Mutating a nanobody against a DUF2087 protein

The target is a DUF2087 domain-containing protein from Catenuloplanes.

Target sequence: MSDADDAAVRTFVRDGRLTAMPGKLSRRRAVLDHLARASFAPGRRYREPEINDILRAWCDGVPGVDHVAIRRYLIDLDILAREDGLYWRAYEA

Starting nanobody, numbered sequentially along the chain: QVQLQESGGGLVQAGGSLRLSCTVSGRTRNSVYMGWFRQAAGKGREFVAAMLINSGTEYHTDSVKGRFTISKDSAKNTMYLQMNSLKPEDTAVYYCAHIRIFDPDTGDVEYANWGQGTQVTVSS

Here is the predicted structure of the unmutated complex.
Amino acid sequence: MSDADDAAVRTFVRDGRLTAMPGKLSRRRAVLDHLARASFAPGRRYREPEINDILRAWCDGVPGVDHVAIRRYLIDLDILAREDGLYWRAYEA
Amino acid sequence: QVQLQESGGGLVQAGGSLRLSCTVSGRTRNSVYMGWFRQAAGKGREFVAAMLINSGTEYHTDSVKGRFTISKDSAKNTMYLQMNSLKPEDTAVYYCAHIRIFDPDTGDVEYANWGQGTQVTVSS
């Protein structure tokens, strides 16, 4: 949405993959919001194996970034919600 | 950048079998799902079968469940659709796809790369 958010995405996302995990929280939120909008259908519930496959597409082969960390950040930042082994987008944008 | 080519379509009698192939070239790093869709004359494109590229979890539309099987050969960059017990209602152009966002309940896709299609005709 903001110019700063767009700049973070341009810096940390190439060809639909992360180049690194941003260290600053504001940039990390912007990048992970982008990832969620580009990865998860609104209103759909996902089981953990499917989430893992989706997240691996963003980080497989990227040093220092793994799908478990991304999944944890998505939950901790309230970008995804989780209940009873199911995940879904916390916000419809 | 991603190029998909279907083959194996043709004319087959009801009750018969056919195997479709889809060969992928180019970059595939952004795809999460691979799958088959079909379009009958005068209708919209509909979901047939899909799988998660990494784990192999399969999804099928109800009308083909038990009759169609999706599979892959990663060494050949090739996906297959084995179609058994074919019915005239299965007549359509079949498209393979590599997909980032997919909803198996609605058949909706986003960020998909499509092949050019192969005709399957099932005669009674």

All structures and outcomes here come from computed models of the binding interface, and none is measured.

How does the binder mutation R100L, in CDR3, fare against the starting design? It is predicted to fare worse. R100 hydrogen-bonds to the backbone of target G16 and rests against target W58, while the leucine variant cannot be placed on the target with confidence. Leucine is shorter and its side chain cannot donate a hydrogen bond, which may explain the loss. The starting design remains the incumbent, the best design so far.

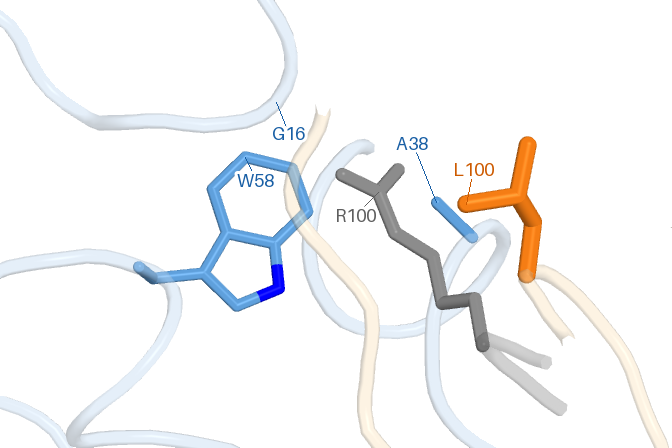
R100L near target G16, A38 and W58, with the old side chain in gray, the new one in orange and the target's residues in blue. In every panel, a dashed line is a polar contact in that particular model; the description keeps to bonds found in a majority of the models.

Is the N30H variant, changed in CDR1, a stronger binder than the incumbent? No, it is predicted to be weaker, and it is dropped. Binder N30 hydrogen-bonds to the backbone of target D15 and lies against G16 in the same loop. With histidine, no reliable binding arrangement emerges. The ring may be too bulky to take the place of a small amide so close to the target's backbone.

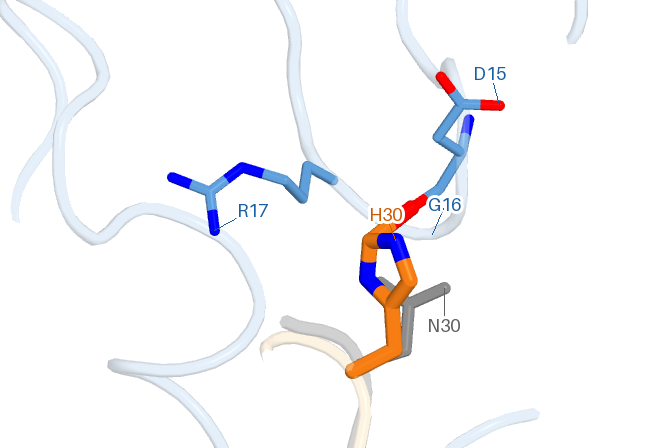
N30H beside target D15, G16 and R17.

What is the verdict on P104L, in CDR3? The prediction is detrimental, so proline stays. Binder P104 sits against target R44, whereas the leucine variant has no dependable docked position. Leucine could offer similar nonpolar contact, so what is missed may be the way proline restrains the loop's shape.

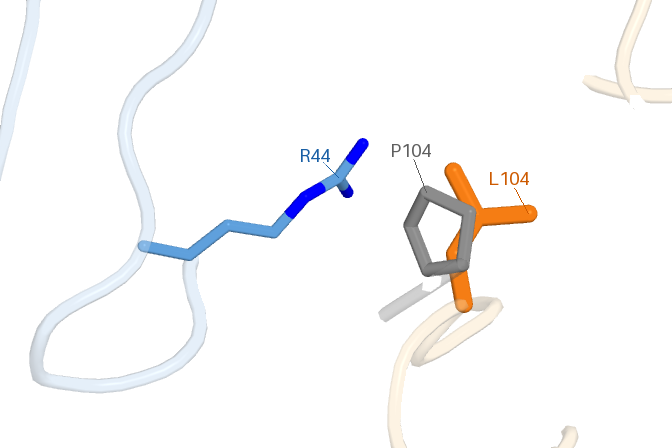
P104L with target R44.

Before T57I goes on an order sheet, does this CDR2 mutation hurt binding? No, it is predicted to help, and the variant becomes the incumbent. Binder T57 has no consistent contact with the target, while I57 just brushes target P49. Isoleucine keeps threonine's branched shape and offers a more hydrophobic surface, which plausibly suits a proline ring. The contact is light, however, and binder R100 loses its hydrogen bond to target G16 in this model, so the contacts explain the gain only in part.

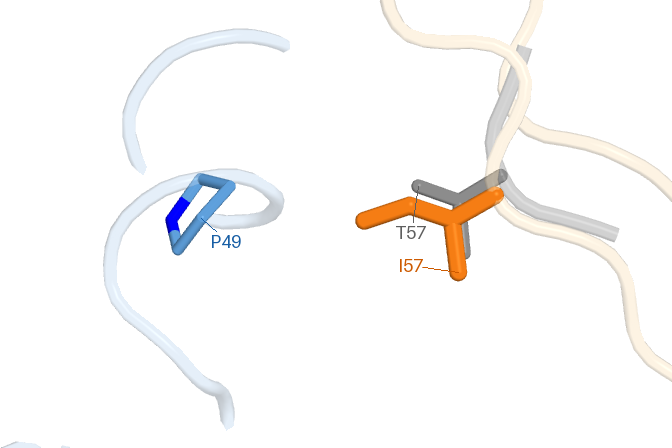
T57I with target P49.

Would I101V, in CDR3, help or hurt the interaction? It is expected to help, and it is carried forward with T57I. Binder I101 lies across target A38, S39 and A41. The smaller valine keeps S39 and A41, and binder Y111 now settles against A38. Trimming the side chain may make room for the tyrosine.

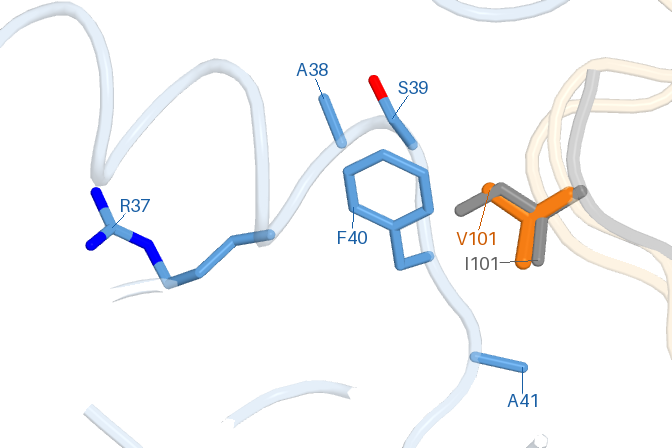
I101V alongside target R37 through A41.

How does L52H, in CDR2, compare with the incumbent? It fares far worse in the prediction and is discarded. Binder L52 leans on target E50 and D53, both in a helix. Histidine contacts target P49 and E50 and hydrogen-bonds to D53, but the binder shifts on the target. Binder S55 loses its backbone and side-chain hydrogen bonds to D53, and binder N30 loses its bond to target D15. The new polar contact seems to come at the expense of the established ones.

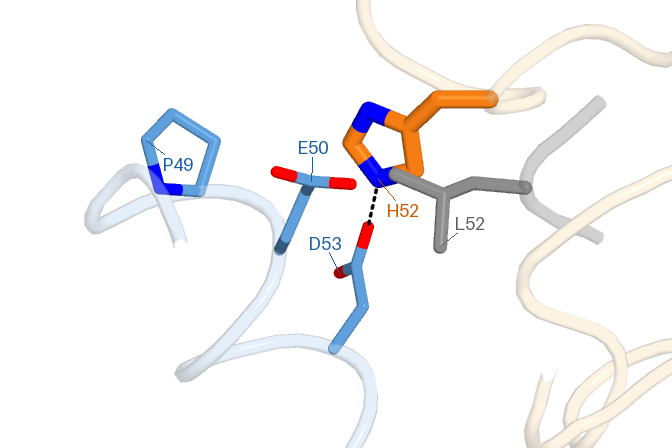
L52H near target P49, E50 and D53.

Does Y33H, in CDR1, make a stronger binder than the incumbent? No, predicted binding is far weaker, and tyrosine stays. Binder Y33 hydrogen-bonds to target R44 and E50 and also presses against E50. The histidine variant yields no trustworthy placement. Histidine can form hydrogen bonds too, but it probably lacks the reach of the tyrosine hydroxyl.

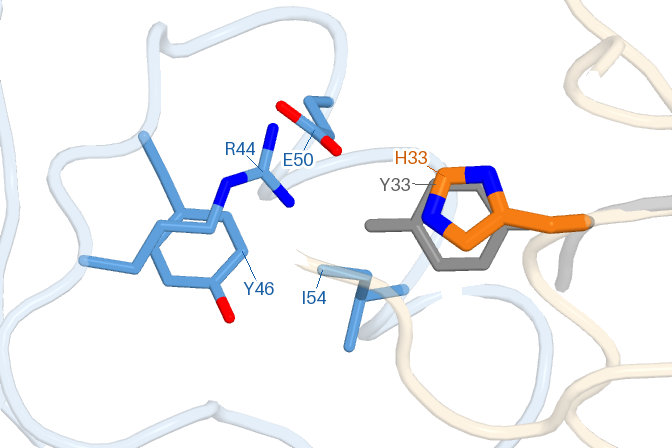
Y33H laid onto the earlier design's pose, with target R44, Y46, E50 and I54.

What is the verdict on Y59N, in CDR2? It is computed to be detrimental and is not kept. Binder Y59 hydrogen-bonds to target E50, while asparagine, presumably too short, makes no lasting contact. CDR3 changes as well: binder R100 gains contact with target W58, but binder V101, D103 and Y111 lose theirs with target A41, R44 and A38, respectively.

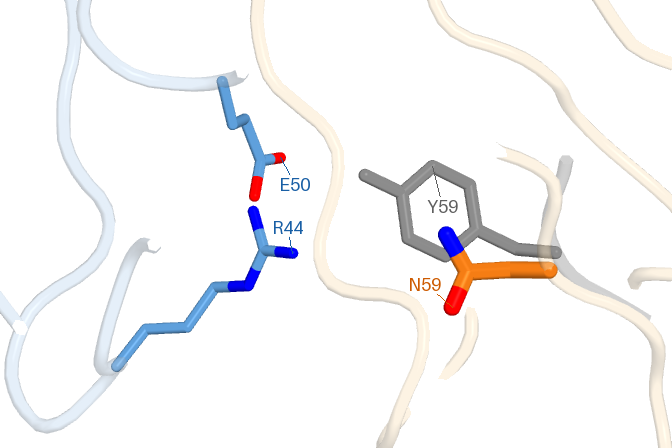
Y59N with target R44 and E50.

Would ordering L52M, in CDR2, mean giving up some binding? No, the mutation is predicted to help, and it joins T57I and I101V in the incumbent. Methionine covers target E50 and D53 just as leucine does. Nearby, binder Y59 gains a hydrogen bond to target R44, while binder Y33 loses both its bond to E50 and its packing there. The flexible, unbranched side chain may fit the helix more comfortably, though this exchange of contacts does not clearly account for the gain.

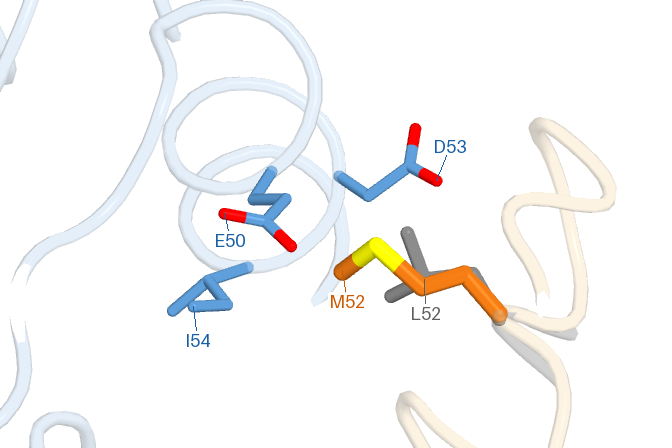
L52M beside target E50, D53 and I54.

Does F102E, in CDR3, help or hurt the interaction? It hurts badly in the model, so the incumbent stands. Binder F102 hydrogen-bonds to target R44 through its backbone, and the glutamate variant finds no convincing position on the target. Glutamate could in principle make the same backbone bond, so that contact does not explain the result. The aromatic ring may help hold the loop in shape.

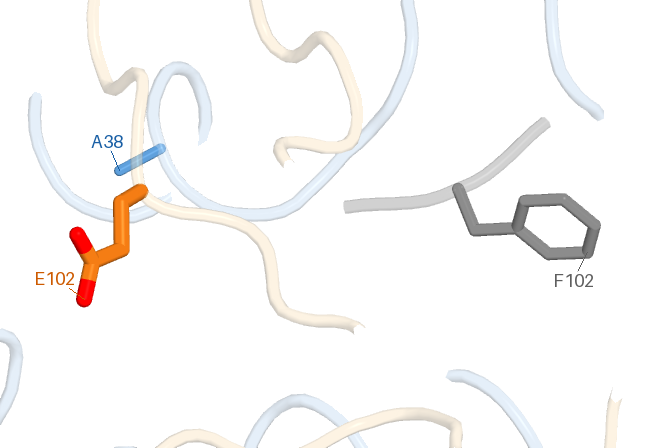
F102E laid onto the earlier design's pose, with target A38.

How does N54R, in CDR2, fare against the incumbent? It is predicted to fare better, and this step adds it to the mutations already kept. Binder N54 only grazes target D53. Arginine extends along target R56 and A57 and forms a salt bridge with target D60. It also brings its positive charge near target R17, but the added packing and charge pairing appear to outweigh that repulsion.

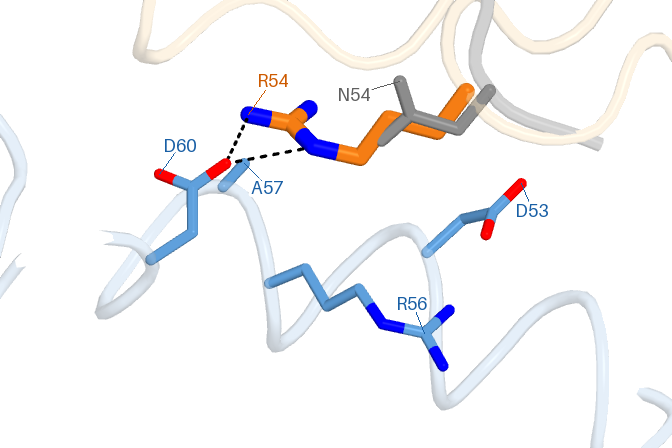
N54R with target D53, R56, A57 and D60.

Is the Y111E variant, changed in CDR3, a stronger binder? No, it is modelled as far weaker and is set aside. Binder Y111 rests on target A38, whereas glutamate keeps no steady hold on the target, and binder R100 also stops packing against target G16. A charged carboxylate is probably a poor substitute for an aromatic ring beside alanine's methyl group.

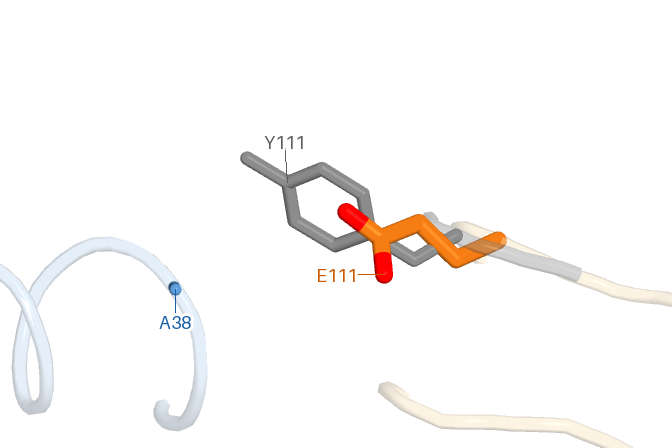
Y111E with target A38.

What is the verdict on M52G, in CDR2? It is predicted to be strongly detrimental, so methionine stays. Binder M52 lies against target E50 and D53, while glycine scarcely reaches D53. Binder V32 gains contact with D53, and binder Y33 recovers its bond and packing with E50. In exchange, binder Y59 loses its bond to target R44 and binder R100 its packing on target G16. Removing the side chain likely leaves a gap that the neighbours cannot make up for.

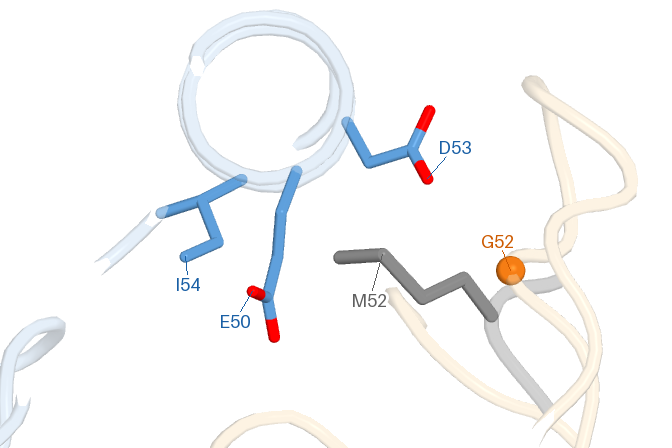
M52G beside target E50, D53 and I54.

Before R100H is ordered, does this CDR3 mutation hurt binding? Yes, predicted binding suffers greatly, and arginine is retained. In the incumbent, R100 again hydrogen-bonds to the backbone of target G16, and it nestles against both G16 and W58. Histidine only skims target A38 and S39, and binder R54 loses contact with target A57. Together with R100L, this step suggests that the site needs both arginine's length and its hydrogen-bonding tip.

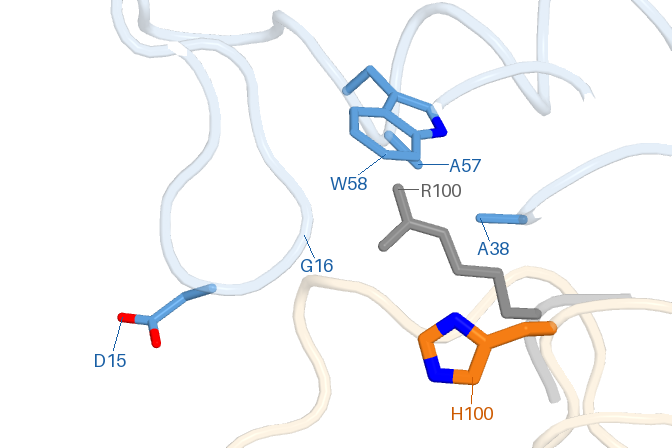
R100H among target D15, G16, A38, A57 and W58.

Would Y59E, in CDR2, help or hurt? It is expected to hurt a great deal and is dropped. Binder Y59 now hydrogen-bonds to both target R44 and E50. Glutamate loses these bonds and places a negative charge close to E50. That repulsion may be why the setback is larger than with neutral asparagine, although the two were tried on different incumbents.

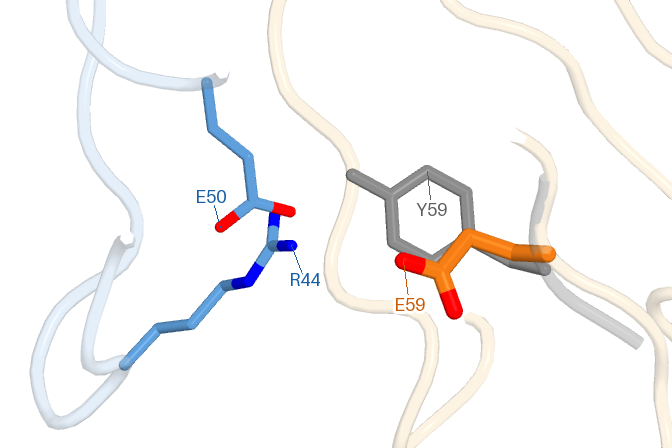
Y59E with target R44 and E50.

How does Y33R, in CDR1, compare with the incumbent? It is predicted to fare far worse and is not kept. Binder Y33 hydrogen-bonds to target R44, and the arginine variant cannot be docked with confidence. Repulsion from R44 may contribute, but histidine also does badly here, so the likelier common cause is the loss of tyrosine's ring and well-placed hydroxyl.

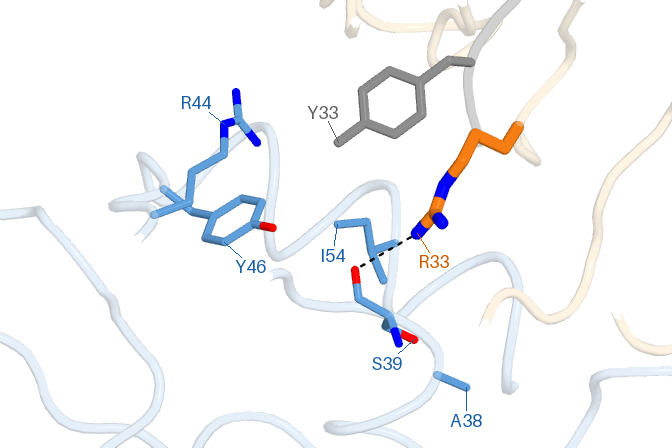
Y33R laid onto the earlier design's pose, with target A38, S39, R44, Y46 and I54.

The best design overall carries L52M, N54R, T57I and I101V. It is predicted to bind far better than the starting nanobody, and its interface is modelled with confidence.

Final sequence: QVQLQESGGGLVQAGGSLRLSCTVSGRTRNSVYMGWFRQAAGKGREFVAAMMIRSGIEYHTDSVKGRFTISKDSAKNTMYLQMNSLKPEDTAVYYCAHIRVFDPDTGDVEYANWGQGTQVTVSS

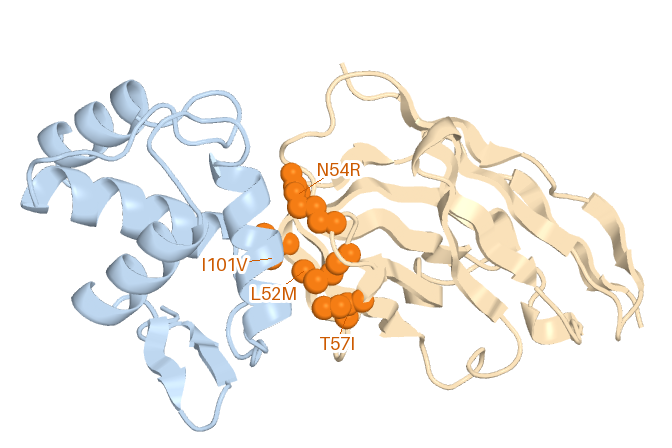
The whole final complex, with the target in pale blue, the binder in pale orange and the side chains of L52M, N54R, T57I and I101V as orange spheres.

Against this target, the predictions favor a CDR2 that follows the helical stretch from target P49 to A57. That means a hydrophobic isoleucine at binder position 57 beside P49, a flexible methionine at 52 over E50 and D53, and an arginine at 54 long enough to pair with target D60 just beyond. Binder S55, never mutated here, hydrogen-bonds to target D53. Tyrosines are favored at binder positions 33 and 59, where both bond to target R44 and Y59 also reaches E50.

At the target's D15 to R17 loop, the models prefer the small amide of binder N30 and the long hydrogen-bond donor R100, which also contacts target W58. Elsewhere in CDR3, they favor a compact valine at 101 against target S39 and A41, tyrosine at 111 against A38, and phenylalanine at 102 and proline at 104 where the loop passes R44.

The predictions argue against histidine or glycine at binder position 52, shorter side chains at 59 or 100, arginine at 33, histidine at 30 or 33, leucine at 104, and glutamate in place of the aromatic rings at 59, 102 or 111.